The target was the single-stranded DNA-binding protein of Corynebacterium, and the binder was a 68-residue helical miniprotein. The site comprised a stretch of target strand, the loop leading into it, part of a second strand and one face of a nearby helix. All structures and effects reported here are predictions from a structural model, plausible but not verified by experiment.

Target sequence: MPLPMINSDFRAAAMPNLKQISCKDGTLATVLEVRVAASNRRFNTRTQAWEDGDRLFIDVEYFGDDGAVLVGKIATGTQLYISGELRLHEWKNKDGETRSKHSIKARKLRPLVEFPTFNGSPAGAGYVVPKSSANDEPPF

Starting binder sequence: SRYAFNQIKQLSPRFAILFLRSYLERAMTRDIQSLLRNMEADKDRSPAAMRMIRMIRRELERRRRAAQ

Co-folded model of the target and the binder:
Amino acid sequence: MPLPMINSDFRAAAMPNLKQISCKDGTLATVLEVRVAASNRRFNTRTQAWEDGDRLFIDVEYFGDDGAVLVGKIATGTQLYISGELRLHEWKNKDGETRSKHSIKARKLRPLVEFPTFNGSPAGAGYVVPKSSANDEPPF
Amino acid sequence: SRYAFNQIKQLSPRFAILFLRSYLERAMTRDIQSLLRNMEADKDRSPAAMRMIRMIRRELERRRRAAQ
């Protein structure tokens, strides 16, 4: 069974991080990491208003060669179209311990083009998403 | 407000310049000013660091002129 594909809009839940990695052929590549969010909206018949329902936070890794350009275009709150595989990402930390998380390995990562988000109402100003709690989320 | 400076310090000069070019298009002026202070206080005086400082100063001047 192939991995499930995600093809959806999200919002950046934090500032992105661009990291360099060394390829086997000696060249340098990048990975763009960003935590993203989505939620259902539902109509509350009592209040006659739309409200948020279930929420998802998930980490995204993007390995495309335009990552260095894309990372500068993303701030907290930026709307992102993401196409990729939902997978378990495993790695070893500095102590040699195996770590893992479910993440999206993005094939496409596209900021949805609108007017600039930094010039007048900064999308990332003052908002902080807890980084250390990614592994403490409910198992639902 | 050290986000952009930290990104630049983690990257090779080529990727840092690409990040910076894109960042300067969208970042708030106060964040760009903070980046300039951090870059100028840093001891790195390589050609790439000096190029990035010139890019930042040029963008701040462009914004100052546009506000007139």

In the starting design, binder Tyr3, Gln7, Leu11 and Ser12 lay along the target segment from Met15 to Gln20. On the binder's second helix, Phe15, Leu18, Phe19, Ser22 and Arg26 faced the target helix from Ala68 to Lys73, with Phe15 also reaching target Gln20 and Thr30.

In this binder, Y3M/L11H was predicted to reduce binding sharply. Binder Tyr3 had rested against target Met15 and Pro16 and hydrogen-bonded to the Pro16 backbone, while binder Leu11 had covered target Leu18 and Gln20. The mutant could not be placed reliably on the target. Methionine lacks the tyrosine hydroxyl and histidine is more polar than leucine, so either mutation could have been responsible.

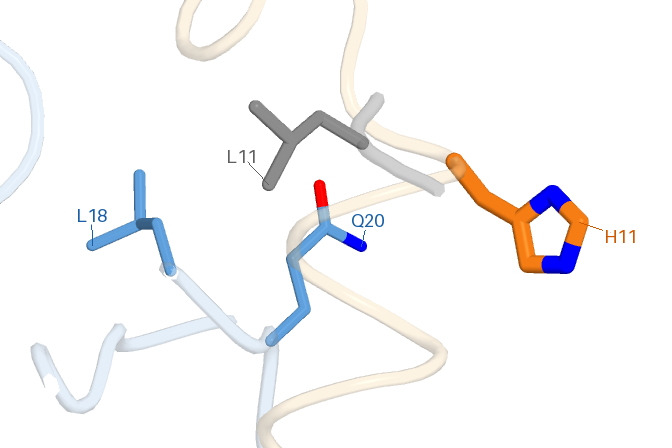
L11H is overlaid on the earlier pose, with the old side chain in gray, the new one in orange and target Leu18 and Gln20 in blue. Only one of the repeated predictions is pictured each time, with dashes for its possible hydrogen bonds; the description keeps to bonds found in a majority of the models.

The Q10K mutant's predicted affinity stayed about level with that of the starting design. Gln10, on the binder's first helix, had only grazed target Asn17, Leu18 and Gln20, whereas lysine formed a hydrogen bond to Asn17. However, the binder shifted and its Gln7 lost packing against target Asn17 and Leu18, which may have offset the new bond. The starting design remained the best design so far.

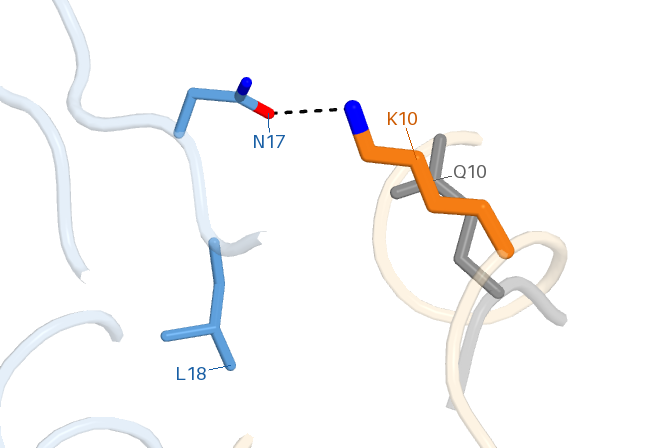
Q10K is shown beside target Asn17 and Leu18.

S22H was computed to be highly unfavorable for binding. Binder Ser22 had hydrogen-bonded to the backbone of target Val69 and sat against Gly72; with histidine, no dependable bound arrangement emerged. Glycine lets a neighboring helix approach closely, which probably left little room for a ring.

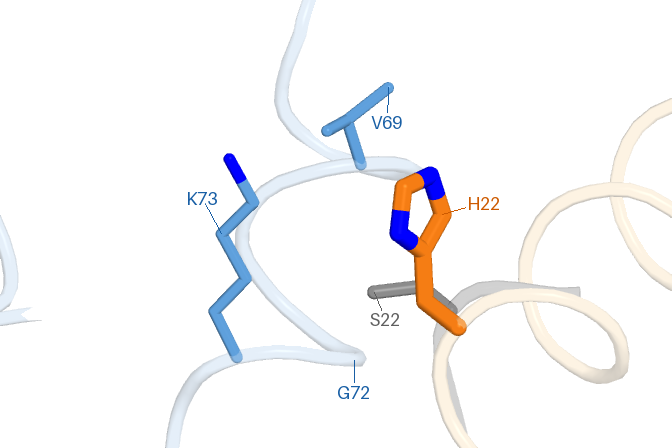
S22H is shown with target Val69, Gly72 and Lys73.

Modeling suggested that S22Q, relative to the starting design, greatly loosened binding. The mutant's position on the target was uncertain. Glutamine can donate a hydrogen bond, but its amide lies much farther out than the serine hydroxyl, perhaps too far to reproduce the short link to target Val69.

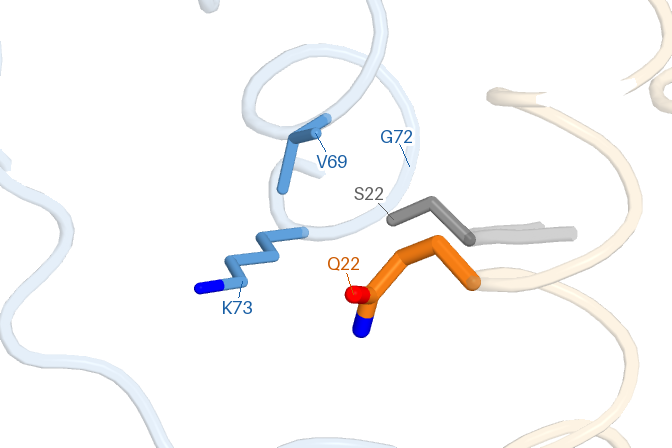
S22Q is shown with target Val69, Gly72 and Lys73.

Y3R was expected to weaken the complex substantially. No clear binding mode remained once this first-helix tyrosine was replaced. Arginine offers hydrogen-bond donors, but its flexible, charged chain was presumably a poor substitute for an aromatic ring lying against target Met15 and Pro16.

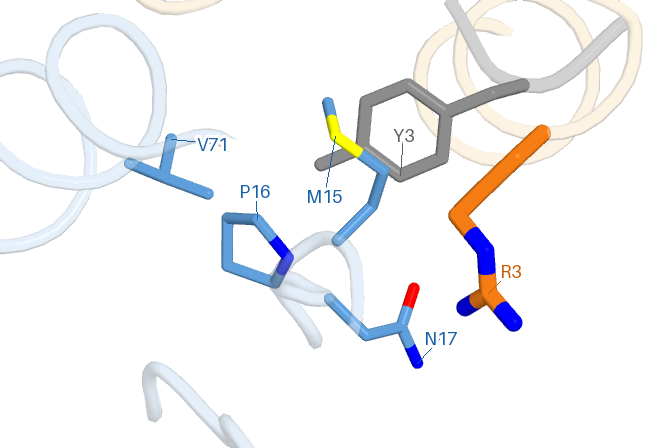
Y3R is shown near target Met15, Pro16, Asn17 and Val71.

With S22E, the modeled complex seemed far more loosely bound, and its geometry was unresolved. Glutamate is longer than serine and, when charged, cannot donate a hydrogen bond to the backbone of target Val69. Both properties may have mattered in this narrow space.

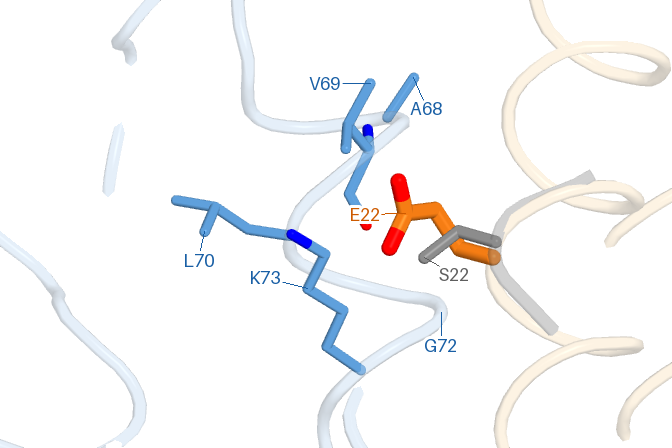
S22E is overlaid on the earlier pose beside target residues Ala68 to Lys73.

In this binder, L11Y markedly reduced predicted binding. Leu11, in the loop after the binder's first helix, had fitted against target Leu18 and Gln20, and the mutant could not be positioned with confidence. Tyrosine retains considerable nonpolar surface, so its greater length, flat shape or hydroxyl was a likelier cause.

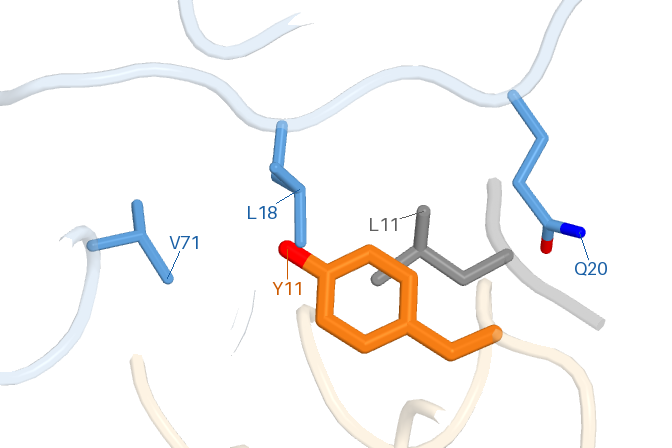
L11Y is shown with target Leu18, Gln20 and Val71.

The R26E/R63T mutant's computed affinity decreased steeply. Binder Arg26 had leaned on target Lys73, while Arg63, on the binder's fourth helix, had made no consistent target contact. Although glutamate might have paired with the lysine, no credible complex emerged. The contacts did not explain the loss, and the two mutations could not be separated.

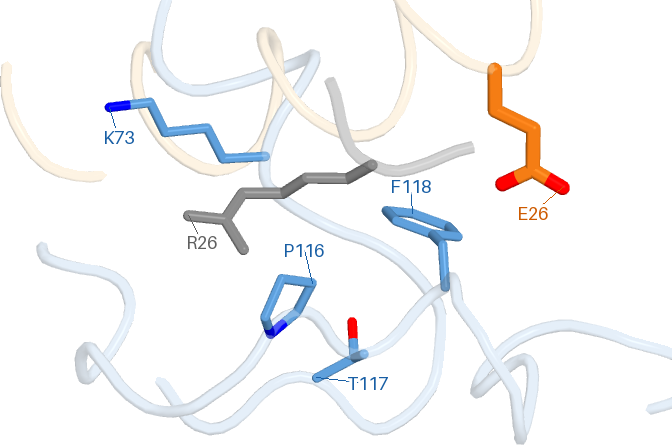
R26E is overlaid on the earlier pose near target Lys73, Pro116, Thr117 and Phe118.

Q10K/R26N was predicted to be favorable for binding and became the best design so far. Binder Lys10 again bonded to target Asn17, binder Gln7 again lost its packing, and Asn26 kept the contact with target Lys73. Since Q10K alone had been neutral, the gain pointed to R26N, at least alongside Lys10. A neutral amide may have relieved repulsion between the arginine and the target lysine. Both mutations were carried forward.

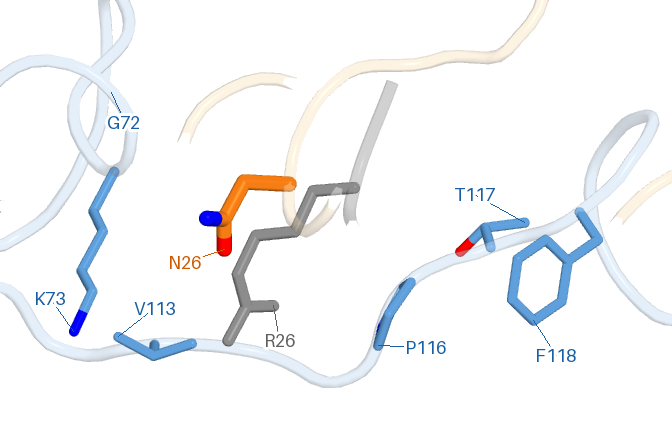
R26N is shown with target Gly72, Lys73 and nearby residues including Pro116 and Phe118.

The model suggested that L11Q, compared with the Q10K/R26N design, loosened binding severely. The binder no longer had a well-defined placement. A polar amide was probably less suited than leucine's branched hydrocarbon to covering target Leu18.

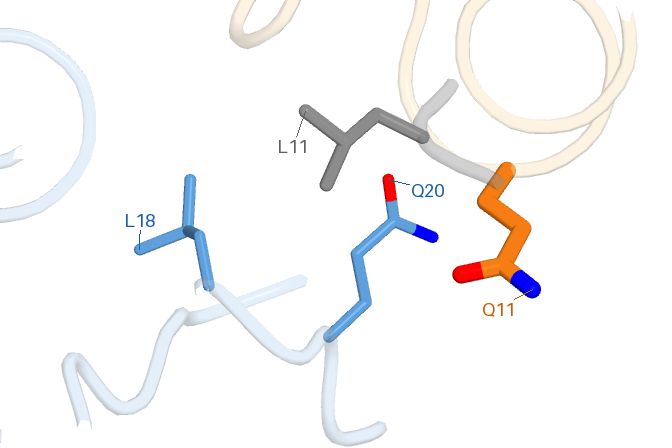
L11Q is overlaid on the earlier pose beside target Leu18 and Gln20.

L11T/N26Q was expected to weaken the complex greatly, and gave no trustworthy bound structure. Threonine is shorter and more polar than the leucine that had spanned target Leu18 and Gln20, while glutamine lengthened the side chain next to target Lys73. Earlier results at binder position 11 cast suspicion on L11T, but its effect was not isolated.

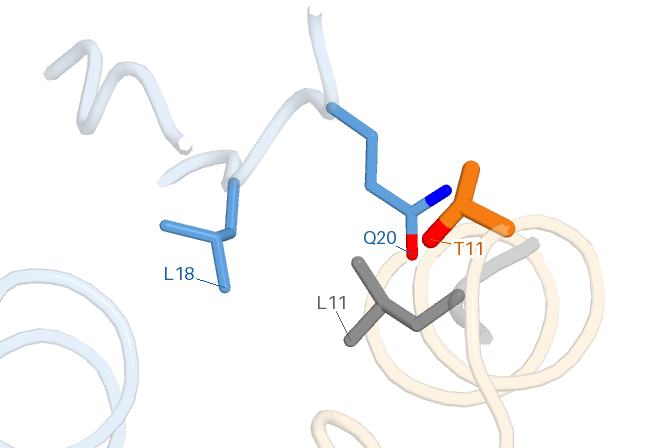
L11T is overlaid on the earlier pose beside target Leu18 and Gln20.

With S12P, the predicted complex seemed much more loosely bound. Ser12, in the binder's loop, had hydrogen-bonded to target Gln20 through both its backbone and its side chain. Proline, which has neither a backbone NH nor a hydroxyl, merely rested against Gln20. The binder also shifted, separating its Leu11 from target Gln20 and its Phe15 from target Leu28. The paired bonds therefore appeared to hold the loop in place.

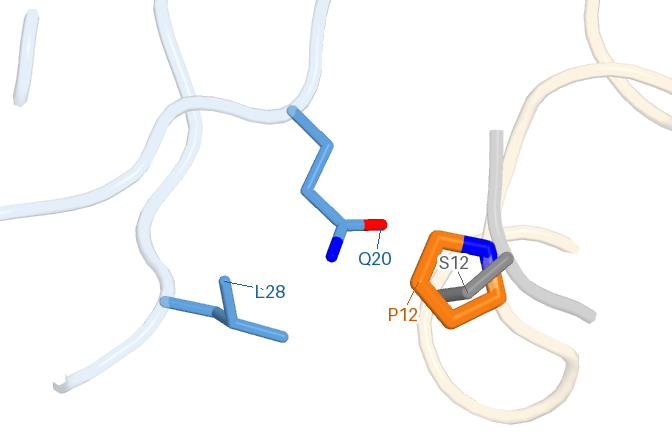
S12P is shown with target Gln20 and Leu28.

In this binder, F15G/L18F was computed to reduce binding drastically. In the best design so far, binder Phe15 touched target Gln20, Leu28, Ala29 and Thr30, and binder Leu18 touched target Ala68. The mutant had no reliable docked position. Glycine removed a large side chain and may have destabilized the helix, while phenylalanine at position 18 may have crowded the interface.

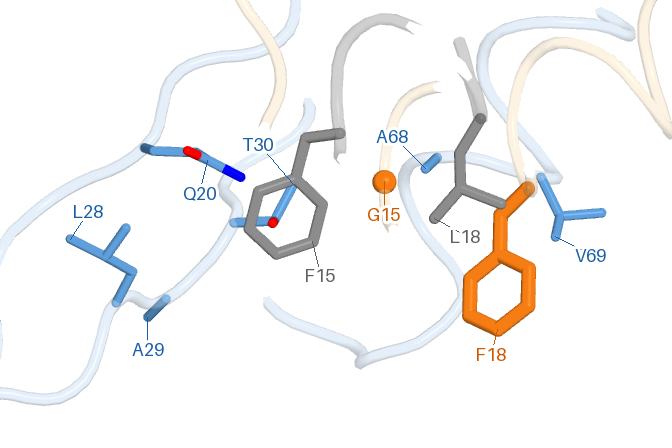
F15G/L18F is shown with target Gln20, Leu28, Ala29, Thr30, Ala68 and Val69.

The S22N mutant's predicted affinity fell far below that of the Q10K/R26N design. Binder Ser22 had nestled against target Val69 and Gly72 while bonding to the Val69 backbone, and the mutant's placement was uncertain. Even a modestly larger polar side chain appeared to be too much here.

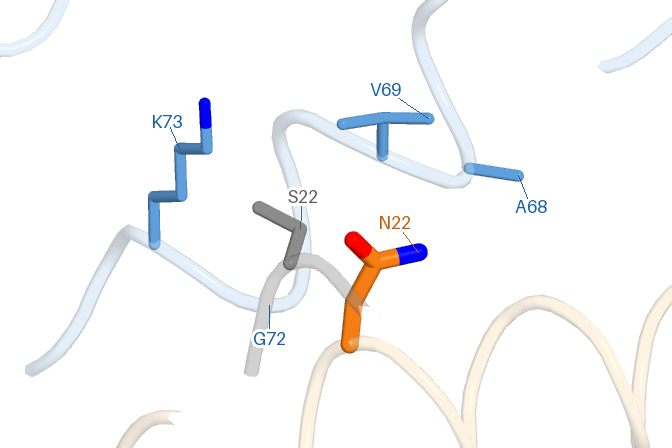
S22N is shown with target Ala68, Val69, Gly72 and Lys73.

F15I was favorable for modeled binding and was carried forward with Q10K/R26N. Isoleucine kept the contacts with target Gln20 and Thr30 but gave up those with Leu28 and Ala29. Elsewhere, binder Lys10 gained a hydrogen bond to the backbone of target Leu18, and binder Leu18 lost contact with target Ala68. The smaller hydrophobic side chain may have let the binder settle more comfortably against the strand.

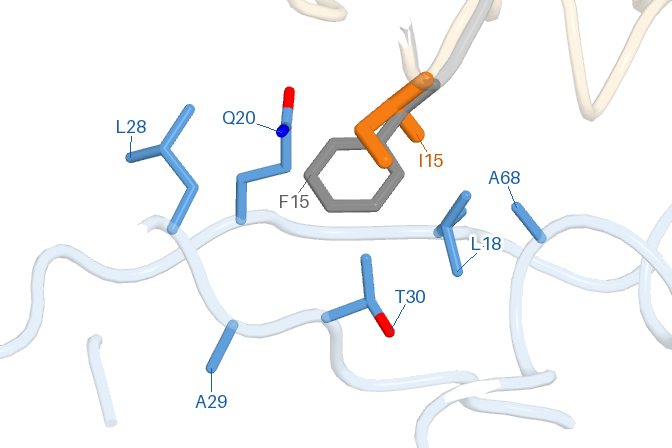
F15I is shown with target Leu18, Gln20, Leu28, Ala29, Thr30 and Ala68.

Modeling suggested that K10Y, versus the best design so far, greatly loosened binding. Binder Lys10 had bonded to both target Asn17 and the backbone of target Leu18, and with tyrosine no convincing complex formed. A rigid ring probably could not place its hydroxyl where the flexible lysine had placed its amino group.

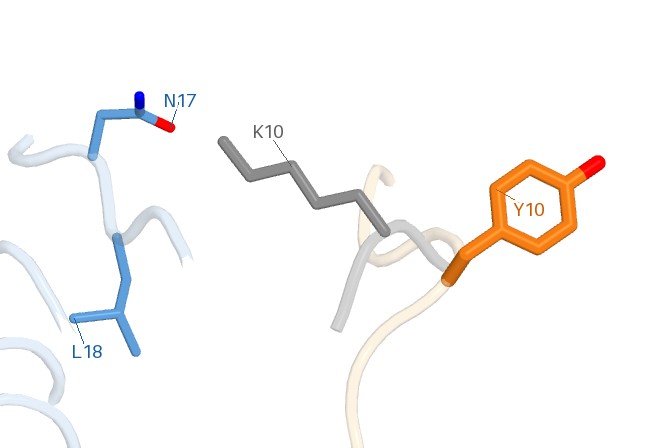
K10Y is overlaid on the earlier pose beside target Asn17 and Leu18.

Q7M/F19I was expected to weaken the complex severely, and left the binding mode undefined. Binder Gln7 had hydrogen-bonded to target Asn17 and the Leu18 backbone, bonds that methionine is ill equipped to make. Binder Phe19 had lain over target Val71 and Gly72, where a beta-branched isoleucine might fit poorly. Either mutation, or both, could have caused the loss.

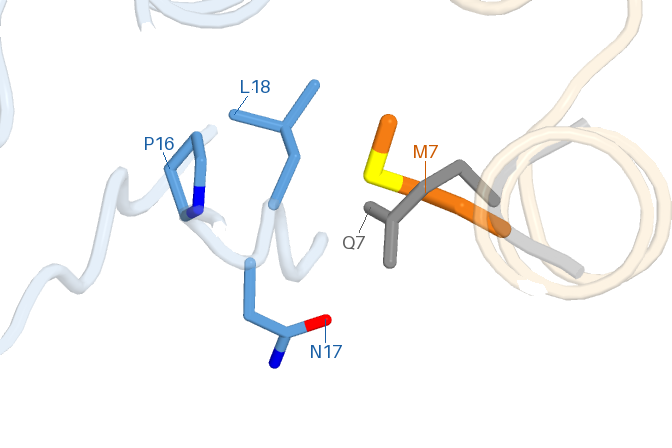
Q7M is overlaid on the earlier pose beside target Pro16, Asn17 and Leu18.

With S22N, now added to the design containing Ile15, the modeled complex again seemed far more loosely bound. This time the contacts could be read: binder Asn22 touched target Val69 but lost the backbone hydrogen bond and the contact with Gly72. Binder Phe19 also left target Gly72, although binder Leu18 regained target Ala68. This was consistent with a larger side chain disturbing the close fit between the helices.

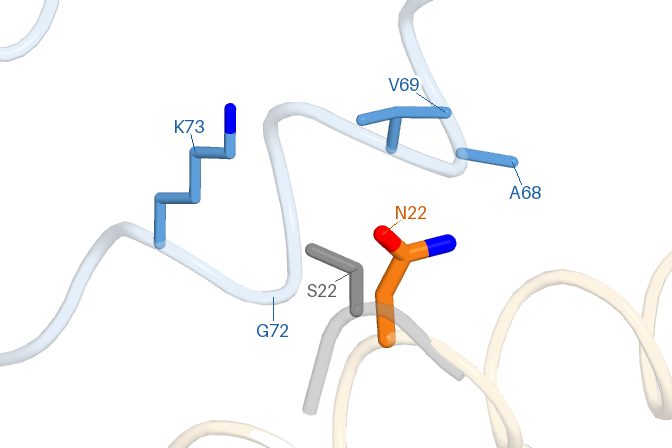
S22N is shown beside target Ala68, Val69, Gly72 and Lys73.

In this binder, F19M boosted predicted binding and was retained. Methionine kept the contact with target Val71 and gave up the one with Gly72, and the binder shifted. A flexible hydrophobic chain may have adapted to the target helix better than a rigid ring, although the contacts alone did not explain the gain.

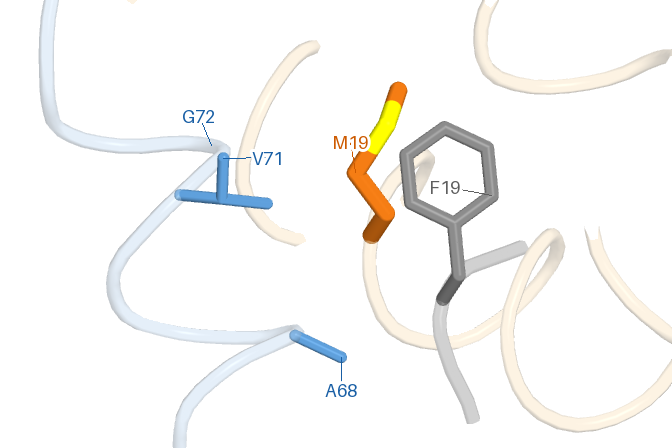
F19M is shown with target Ala68, Val71 and Gly72.

The best design overall was Q10K/F15I/F19M/R26N. It was predicted to bind far better than the starting design, and its interface was modeled with confidence.

Final binder sequence: SRYAFNQIKKLSPRIAILMLRSYLENAMTRDIQSLLRNMEADKDRSPAAMRMIRMIRRELERRRRAAQ

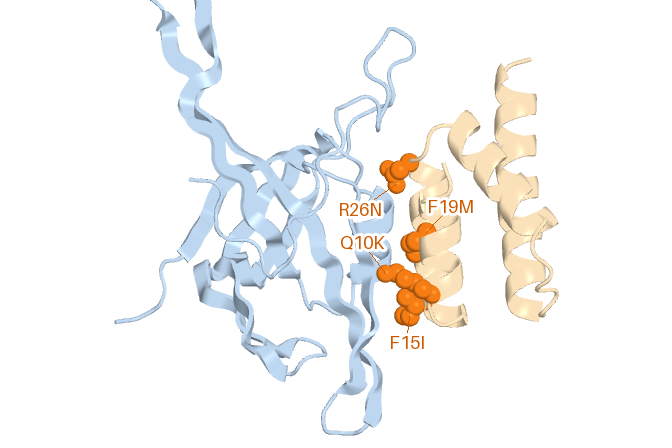
The whole final complex is shown with the target in pale blue, the binder in pale orange and the side chains that differ from the start as orange spheres.

Along the target's Met15 to Gln20 segment, the predictions favored a combination of hydrogen bonds and closely fitted nonpolar contacts. Binder Tyr3 supplied a ring and a bond to the target Pro16 backbone, and binder Gln7 and Lys10 supplied flexible polar groups for target Asn17 and the Leu18 backbone. Binder Leu11 provided an aliphatic cover for target Leu18, and binder Ser12 held target Gln20 through both backbone and hydroxyl. On the binder's second helix, the predictions favored medium-sized hydrophobic residues over phenylalanine, with Ile15 against target Gln20 and Thr30 and Met19 against target Val71. They also favored a small serine at position 22, next to target Val69 and Gly72, and a neutral asparagine at position 26, next to target Lys73. The clearest things to avoid in the binder were larger side chains at position 22, polar or aromatic replacements for Leu11, proline at position 12, arginine at position 3 and tyrosine at position 10.